User: The target is the MATH domain of the Arabidopsis thaliana MATH domain and coiled-coil domain-containing protein At3g44790.

Target: YEKFTWVIKNFSSLQSKYINSDKFVIGGCKWFLKGYQNANYLSLFLMVATSKTLPCGWRRYTRFRLTVVNQLSDELSQQRETETWFDQNVVLSGNRHMISLTKLNAKKGGFLVNNEVKIVVEV

Starting minibinder: SEERSDRLASKLLALIDDEDFKKKLDDNGFSKKEYEEFVDEIMDVVRSDDPEEAFRKAPPVIRKIASVDPDVGRKLLKVLAQ

Predicted starting complex, target first:
């Protein structure tokens, strides 16, 4: 039901392979998205923003969906649904192979538009 | 499997994407670029779905990390041994 949209601006000019989104609150829990790119793939993960201060025994079953938005045709968006029991030992969950960089960077492919990539997480 | 590899990557990345560990790296004179190399190496180990290749790639990465924080190095080994 709840969603957060992350627009990664100036994507081709990023100086780091790692980028974190702003923090956001969904379901009373504070999160952020972590992106990583290598030579072949963009990886995307959902992370608990307060992992170090979680009480012993804290747990949250979370079903979430990550989307790399196709900005030209919504039907071409790349989506992965994951469910995870987050706890003090499992603070990050996601997908190593969210989308290939070949597909992400394709000219007129719809994922990289005006040097921006759009990510949506739904929790 | 892809799902197992995603869980493994998540556990390993959480150990090194830790502000206390990053501070130890900085205190030991490691640059931001060198931190990124550690992450690259961890992700490369996990990208290999072949256990034999993962075992071959892991020790150099673990040794580098353990030189900064032996506790983090030990935790990484435990995750990889599962």
């Amino acid at each position: 039901y709840e969603k957060f949209t992350w627009v990664i601006k100036n994507f081709s000019s990023l100086q780091s392979k790692y980028i974190n989104s702003d923090k956001f609150v969904i379901g009373g829990c504070k999160w952020f998205l972590k992106g990583y790119q290598n030579a072949n793939y963009l990886s995307l993960f959902l992370m608990v923003a307060t992992s170090k201060t979680l009480p012993c025994g804290w747990r949250r079953y979370t079903r979430f969906r990550l989307t790399v938005v196709n900005q030209l045709s919504d039907e071409l968006s790349q989506q992965r649904e994951t469910e995870t029991w987050f706890d003090q030992n499992v603070v990050l969950s996601g997908n190593r192979h969210m989308i290939s960089l070949t597909k992400l960077n394709a000219k007129k492919g719809g994922f990289l538009v005006n040097n921006e990539v759009k990510i949506v997480v739904e929790v | 499997s892809e799902e197992r590899s995603d869980r493994l990557a998540s556990k390993l990345l959480a150990l090194i994407d830790d502000e206390d560990f990053k501070k130890k790296l900085d205190d030991n004179g490691f640059s931001k670029k060198e931190y990124e190399e550690f992450v690259d190496e961890i992700m490369d180990v996990v990208r290999s779905d072949d256990p034999e290749e993962a075992f071959r790639k892991a020790p150099p990465v673990i040794r580098k990390i353990a030189s900064v924080d032996p506790d983090v190095g030990r935790k990484l080994l435990k995750v990889l041994a599962q």

All structures and changes in binding here are predictions rather than measurements. What does K11Q/L13Y do to the binder?

Model: It scores far below the starting sequence, which remains the parent. In helix 1, Leu13 rests against target Lys34, Phe45 and Leu92, while Lys11 has no steady partner. The variant cannot be placed reliably, so contacts don't explain the drop.

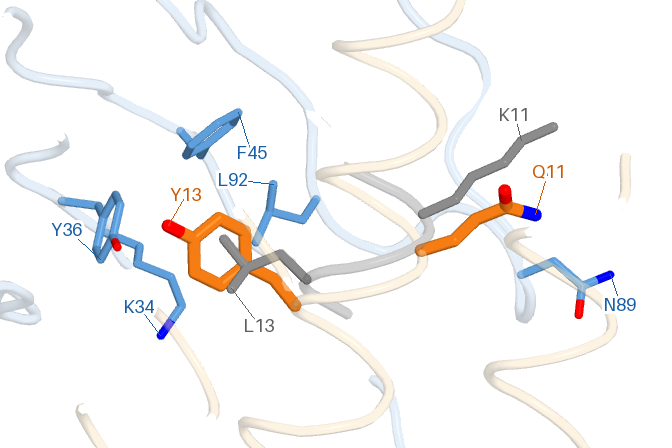
K11Q/L13Y, with old side chains gray, new ones orange, and target residues including Lys34, Phe45 and Leu92 blue. The close-ups each come from a single predicted structure, whose polar contacts are dashed; the text goes by what most predictions agree on, which may be fewer bonds.

User: And S5D/S10K?

Model: This pair is predicted to be very harmful. The helix 1 serines lie against target Arg96 and Leu92, respectively, and with both replaced by charged residues no dependable pose emerges.

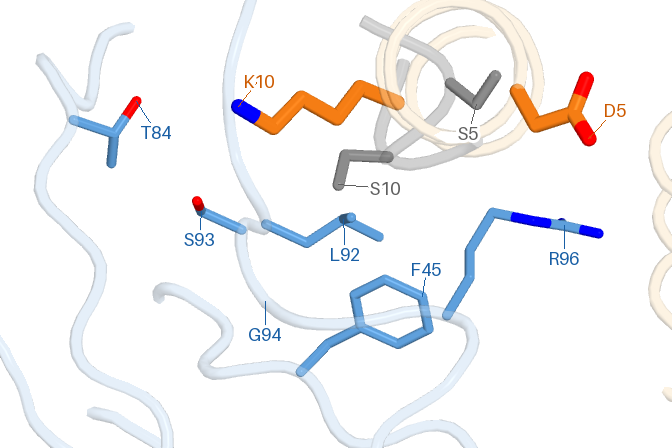
S5D/S10K near target Phe45, Leu92 and Arg96.

User: What about S5A/V46A/D49E/V72A?

Model: It scores below the parent sequence. The binder shifts, and its loop residue Glu49 hydrogen-bonds to target Asn38 and His97. However, both Ala5 and Ala46 give up packing against target Arg96, which may outweigh that gain.

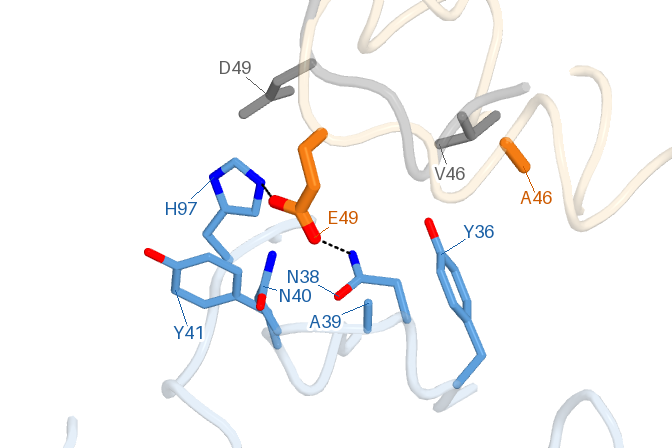
V46A/D49E near target Tyr36, Asn38 and His97, with the old binder overlaid on the new pose.

User: How does E36I/D40Q fare?

Model: It is predicted to be harmless but no help, so the parent sequence stays. These helix 3 positions lose their hydrogen bonds and a salt bridge to target Lys17. The shifted binder may compensate by bringing Leu13 and Ile16 onto target Tyr36 and Tyr18.

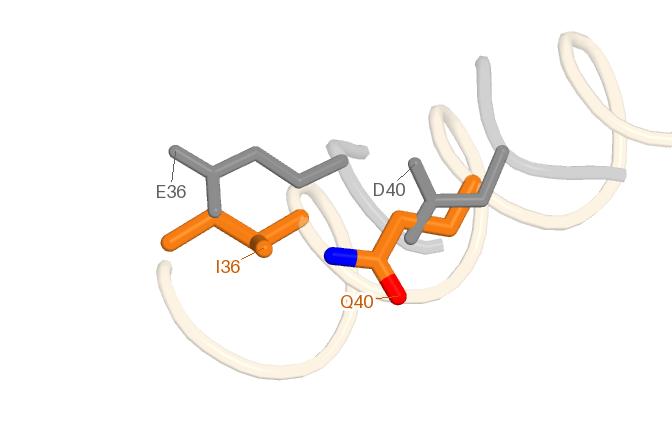
E36I/D40Q, with the old binder overlaid on the new pose.

User: What happens with S5E/E36V/V39W/D40W?

Model: Binding becomes much less likely, by the model, with no trustworthy pose. The binder's Val39 and Asp40 normally meet target Tyr18 and Tyr36. Two tryptophans might crowd that surface, though no mutation is tested alone.

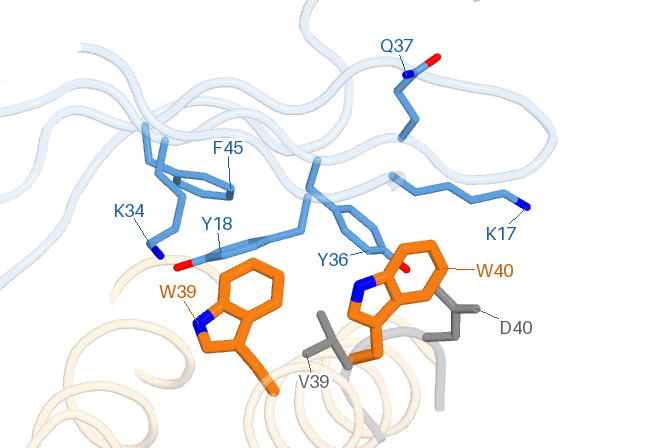
V39W/D40W near target Lys17, Tyr18 and Tyr36.

User: And R7H/A9F/L13Y/A81N?

Model: This variant scores far above the parent sequence and replaces it. Tyr13 keeps leucine's packing partners, adds target Gly35 and Tyr36, and forms backbone hydrogen bonds involving target Lys34 and Gly35. A ring tipped with a hydroxyl plausibly suits these strands, which offer both nonpolar surface and polar backbone.

Phe9 lies against target Arg96, as alanine did, while His7 and Asn81 make no steady contact. The pose shifts, bringing binder Asp17 to target Asn20 and Phe32. Credit belongs to the combination, especially as L13Y fares badly alongside K11Q.

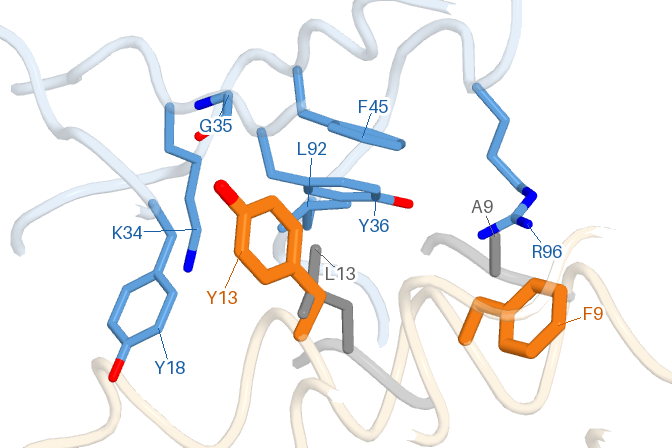
A9F/L13Y near target Lys34, Gly35, Tyr36 and Arg96.

User: What does F9A/S10K/Y13L/I42V do?

Model: It is predicted to diminish binding. Lys10 gains packing against target Phe45 and Leu92, but Ala9 only grazes target Arg96, and Leu13 lacks tyrosine's hydrogen bonds. Losing the two rings is a plausible cause.

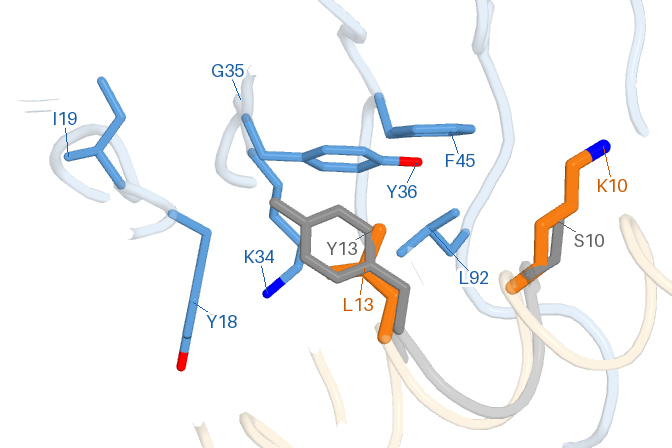
S10K/Y13L near target Lys34, Gly35, Phe45 and Leu92.

User: How about S10N/K11Q?

Model: It scores far below the parent sequence. The old residues only brush target Leu92 and Asn89. Asn10 now meets target Asn89 and hydrogen-bonds to the target's Val91 backbone, but the binder adopts a different pose, perhaps a less suitable one.

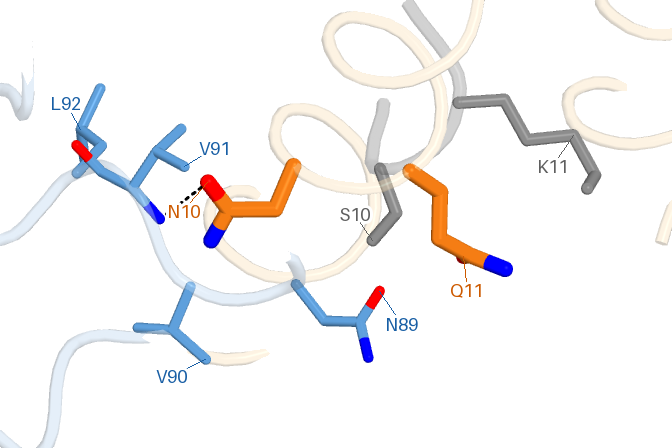
S10N/K11Q near target Asn89, Val91 and Leu92, with the old binder overlaid on the new pose.

User: And R4Q/S10N/Y13L/V46A?

Model: These mutations are predicted to be very harmful. Leu13 again forfeits the hydrogen bonds to target Lys34 and Gly35, and Ala46 loses valine's packing against target Tyr36. A new salt bridge from binder Asp49 to target Arg96 apparently cannot compensate.

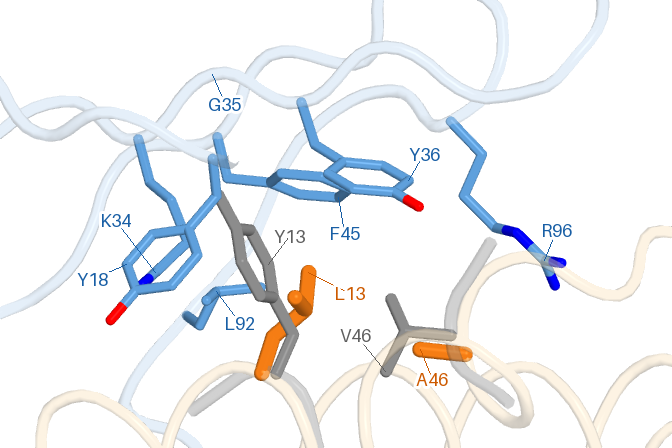
Y13L/V46A near target Lys34, Gly35, Tyr36 and Arg96.

User: What comes of S10F/K11N/V39Y/D49N?

Model: The variant is less likely to bind, by the model. Phe10 settles against target Leu92, but Tyr39 makes less contact with target Tyr18 than valine does, and Asn49 drops the hydrogen bond to target Asn38. Either loss could contribute.

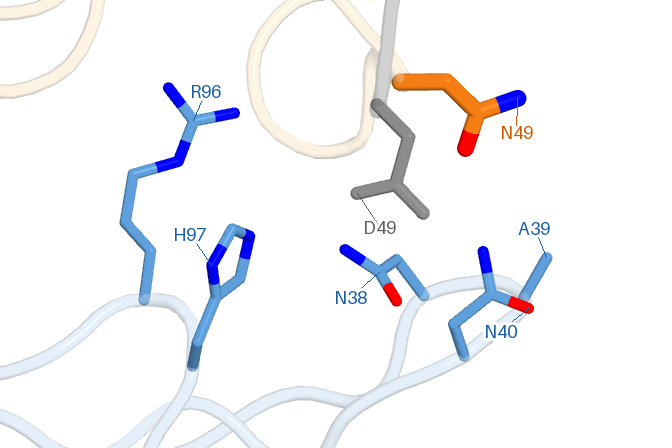
D49N near target Asn38, Ala39 and His97.

User: What about S10N/K11Q/S67K/K75R?

Model: It scores slightly above the parent sequence and is carried forward. Asn10 contacts target Leu92 more fully than serine does. Gln11 and Lys67 have no steady partners, and Arg75, like the lysine before it, only skims target Asn89. The contacts don't explain why S10N/K11Q is tolerated alongside these mutations in helices 4 and 5.

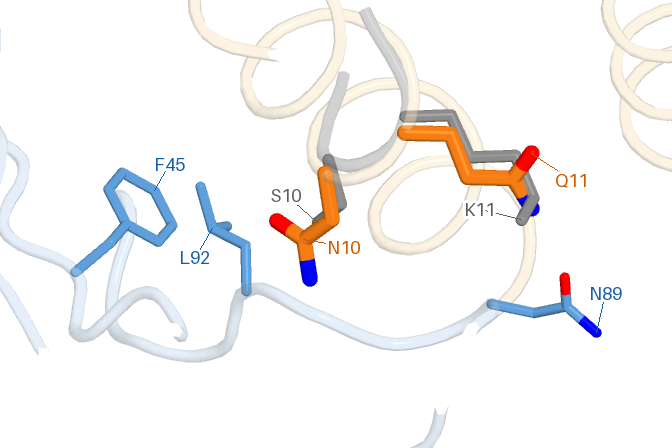
S10N/K11Q near target Phe45, Asn89 and Leu92.

User: And S48T/A54L?

Model: The pair is predicted to boost binding slightly, and it joins the parent sequence. Loop position 48 loses a backbone hydrogen bond to target Arg96, which both new residues touch only lightly. The benefit may be indirect: binder Phe9 now reaches target Tyr36 and Phe45, and binder Asp49 hydrogen-bonds to target His97.

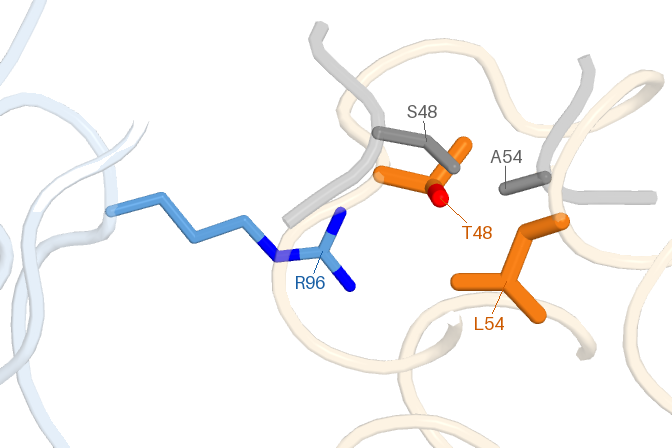
S48T/A54L near target Arg96.

User: How does Y13L/K32E/E41D/T48E do?

Model: It is far less likely to bind, by the model. Leu13 loses the hydrogen bonds and the contact with target Tyr36. Glu48 restores a backbone hydrogen bond to target Arg96, while Glu32 and Asp41 lack steady contacts. Each return to leucine accompanies a decline, suggesting that Tyr13 matters, although other mutations always come with it.

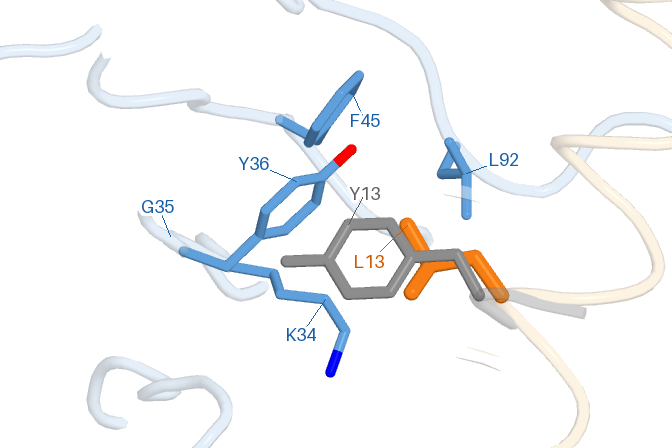
Y13L near target Lys34, Gly35, Tyr36, Phe45 and Leu92.

User: What does A14F/V46A do?

Model: It is predicted to diminish binding sharply, leaving no reliable pose. Ala14 sits just within reach of target Lys34, Met47, Val91 and Leu92, where a phenyl ring may not fit. Shortening Val46 could also cost its packing against target Tyr36.

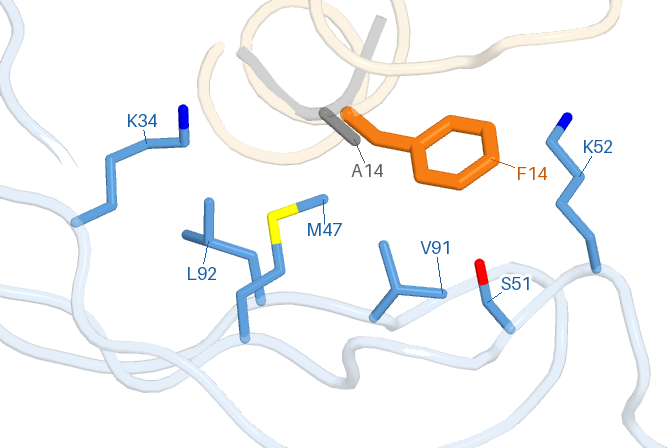
A14F near target Lys34, Met47, Val91 and Leu92.

User: And F9W/M43Y/R47L/D49K?

Model: This set scores far below the parent sequence. Tyr43 and Leu47 keep their predecessors' packing partners, but Trp9 loses target Tyr36, and Lys49 loses the hydrogen bonds to target Asn38 and His97. The binder shifts and its Tyr13 hydrogen bonds disappear, possibly because of the added bulk or reversed charge.

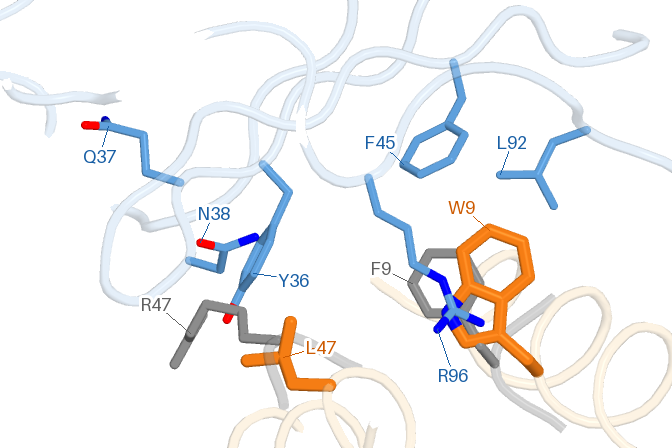
F9W/R47L near target Tyr36, Asn38, Phe45 and Arg96.

User: What about I16M/M43V?

Model: It is predicted to be very harmful, and no convincing pose is found. Binder Ile16 and Met43 both lean on target Tyr18, with Met43 also reaching target Tyr36. The replacements are still hydrophobic, so shape and reach probably matter here.

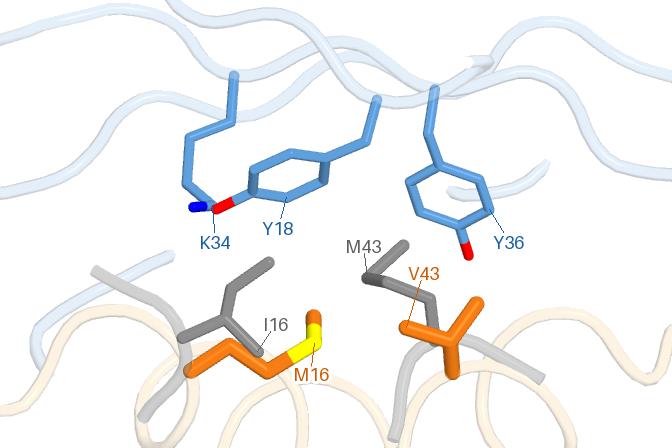
I16M/M43V near target Tyr18, Lys34 and Tyr36.

User: Which design is best overall?

Model: The variant that adds S48T/A54L to R7H/A9F/L13Y/A81N and S10N/K11Q/S67K/K75R. It scores far above the start, and its interface is predicted with confidence.

Final sequence: SEERSDHLFNQLYALIDDEDFKKKLDDNGFSKKEYEEFVDEIMDVVRTDDPEELFRKAPPVIRKIAKVDPDVGRRLLKVLNQ

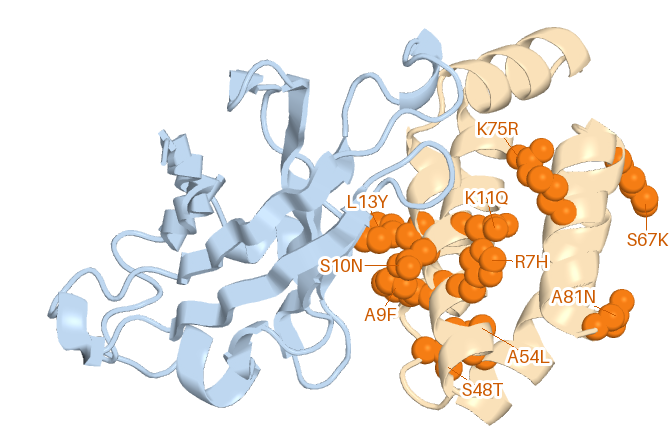
The final complex, with the target pale blue, the binder pale orange and side chains that differ from the start as orange spheres.

User: What does this target want from a binder?

Model: The predictions favor two aromatic residues on helix 1: phenylalanine at 9 against target Tyr36, Phe45 and Arg96, and tyrosine at 13, combining packing with hydrogen bonds at target Lys34 and Gly35. Beside them, the binder's hydrophobic Ile16, Val39, Met43 and Val46, together with Arg47, cover target Tyr18 and Tyr36.

Acidic residues complete the modelled interface. Binder Asp6, Asp17 and Asp18 pair with target Arg96, Lys34 and Lys52, respectively, while binder Asp49 hydrogen-bonds to target Asn38 and His97.

The predictions disfavor variants that return position 13 to leucine, shrink 43 or 46, put large rings at 14 or 39, or replace Asp49. Since these mutations always arrive in groups, each preference is an inference.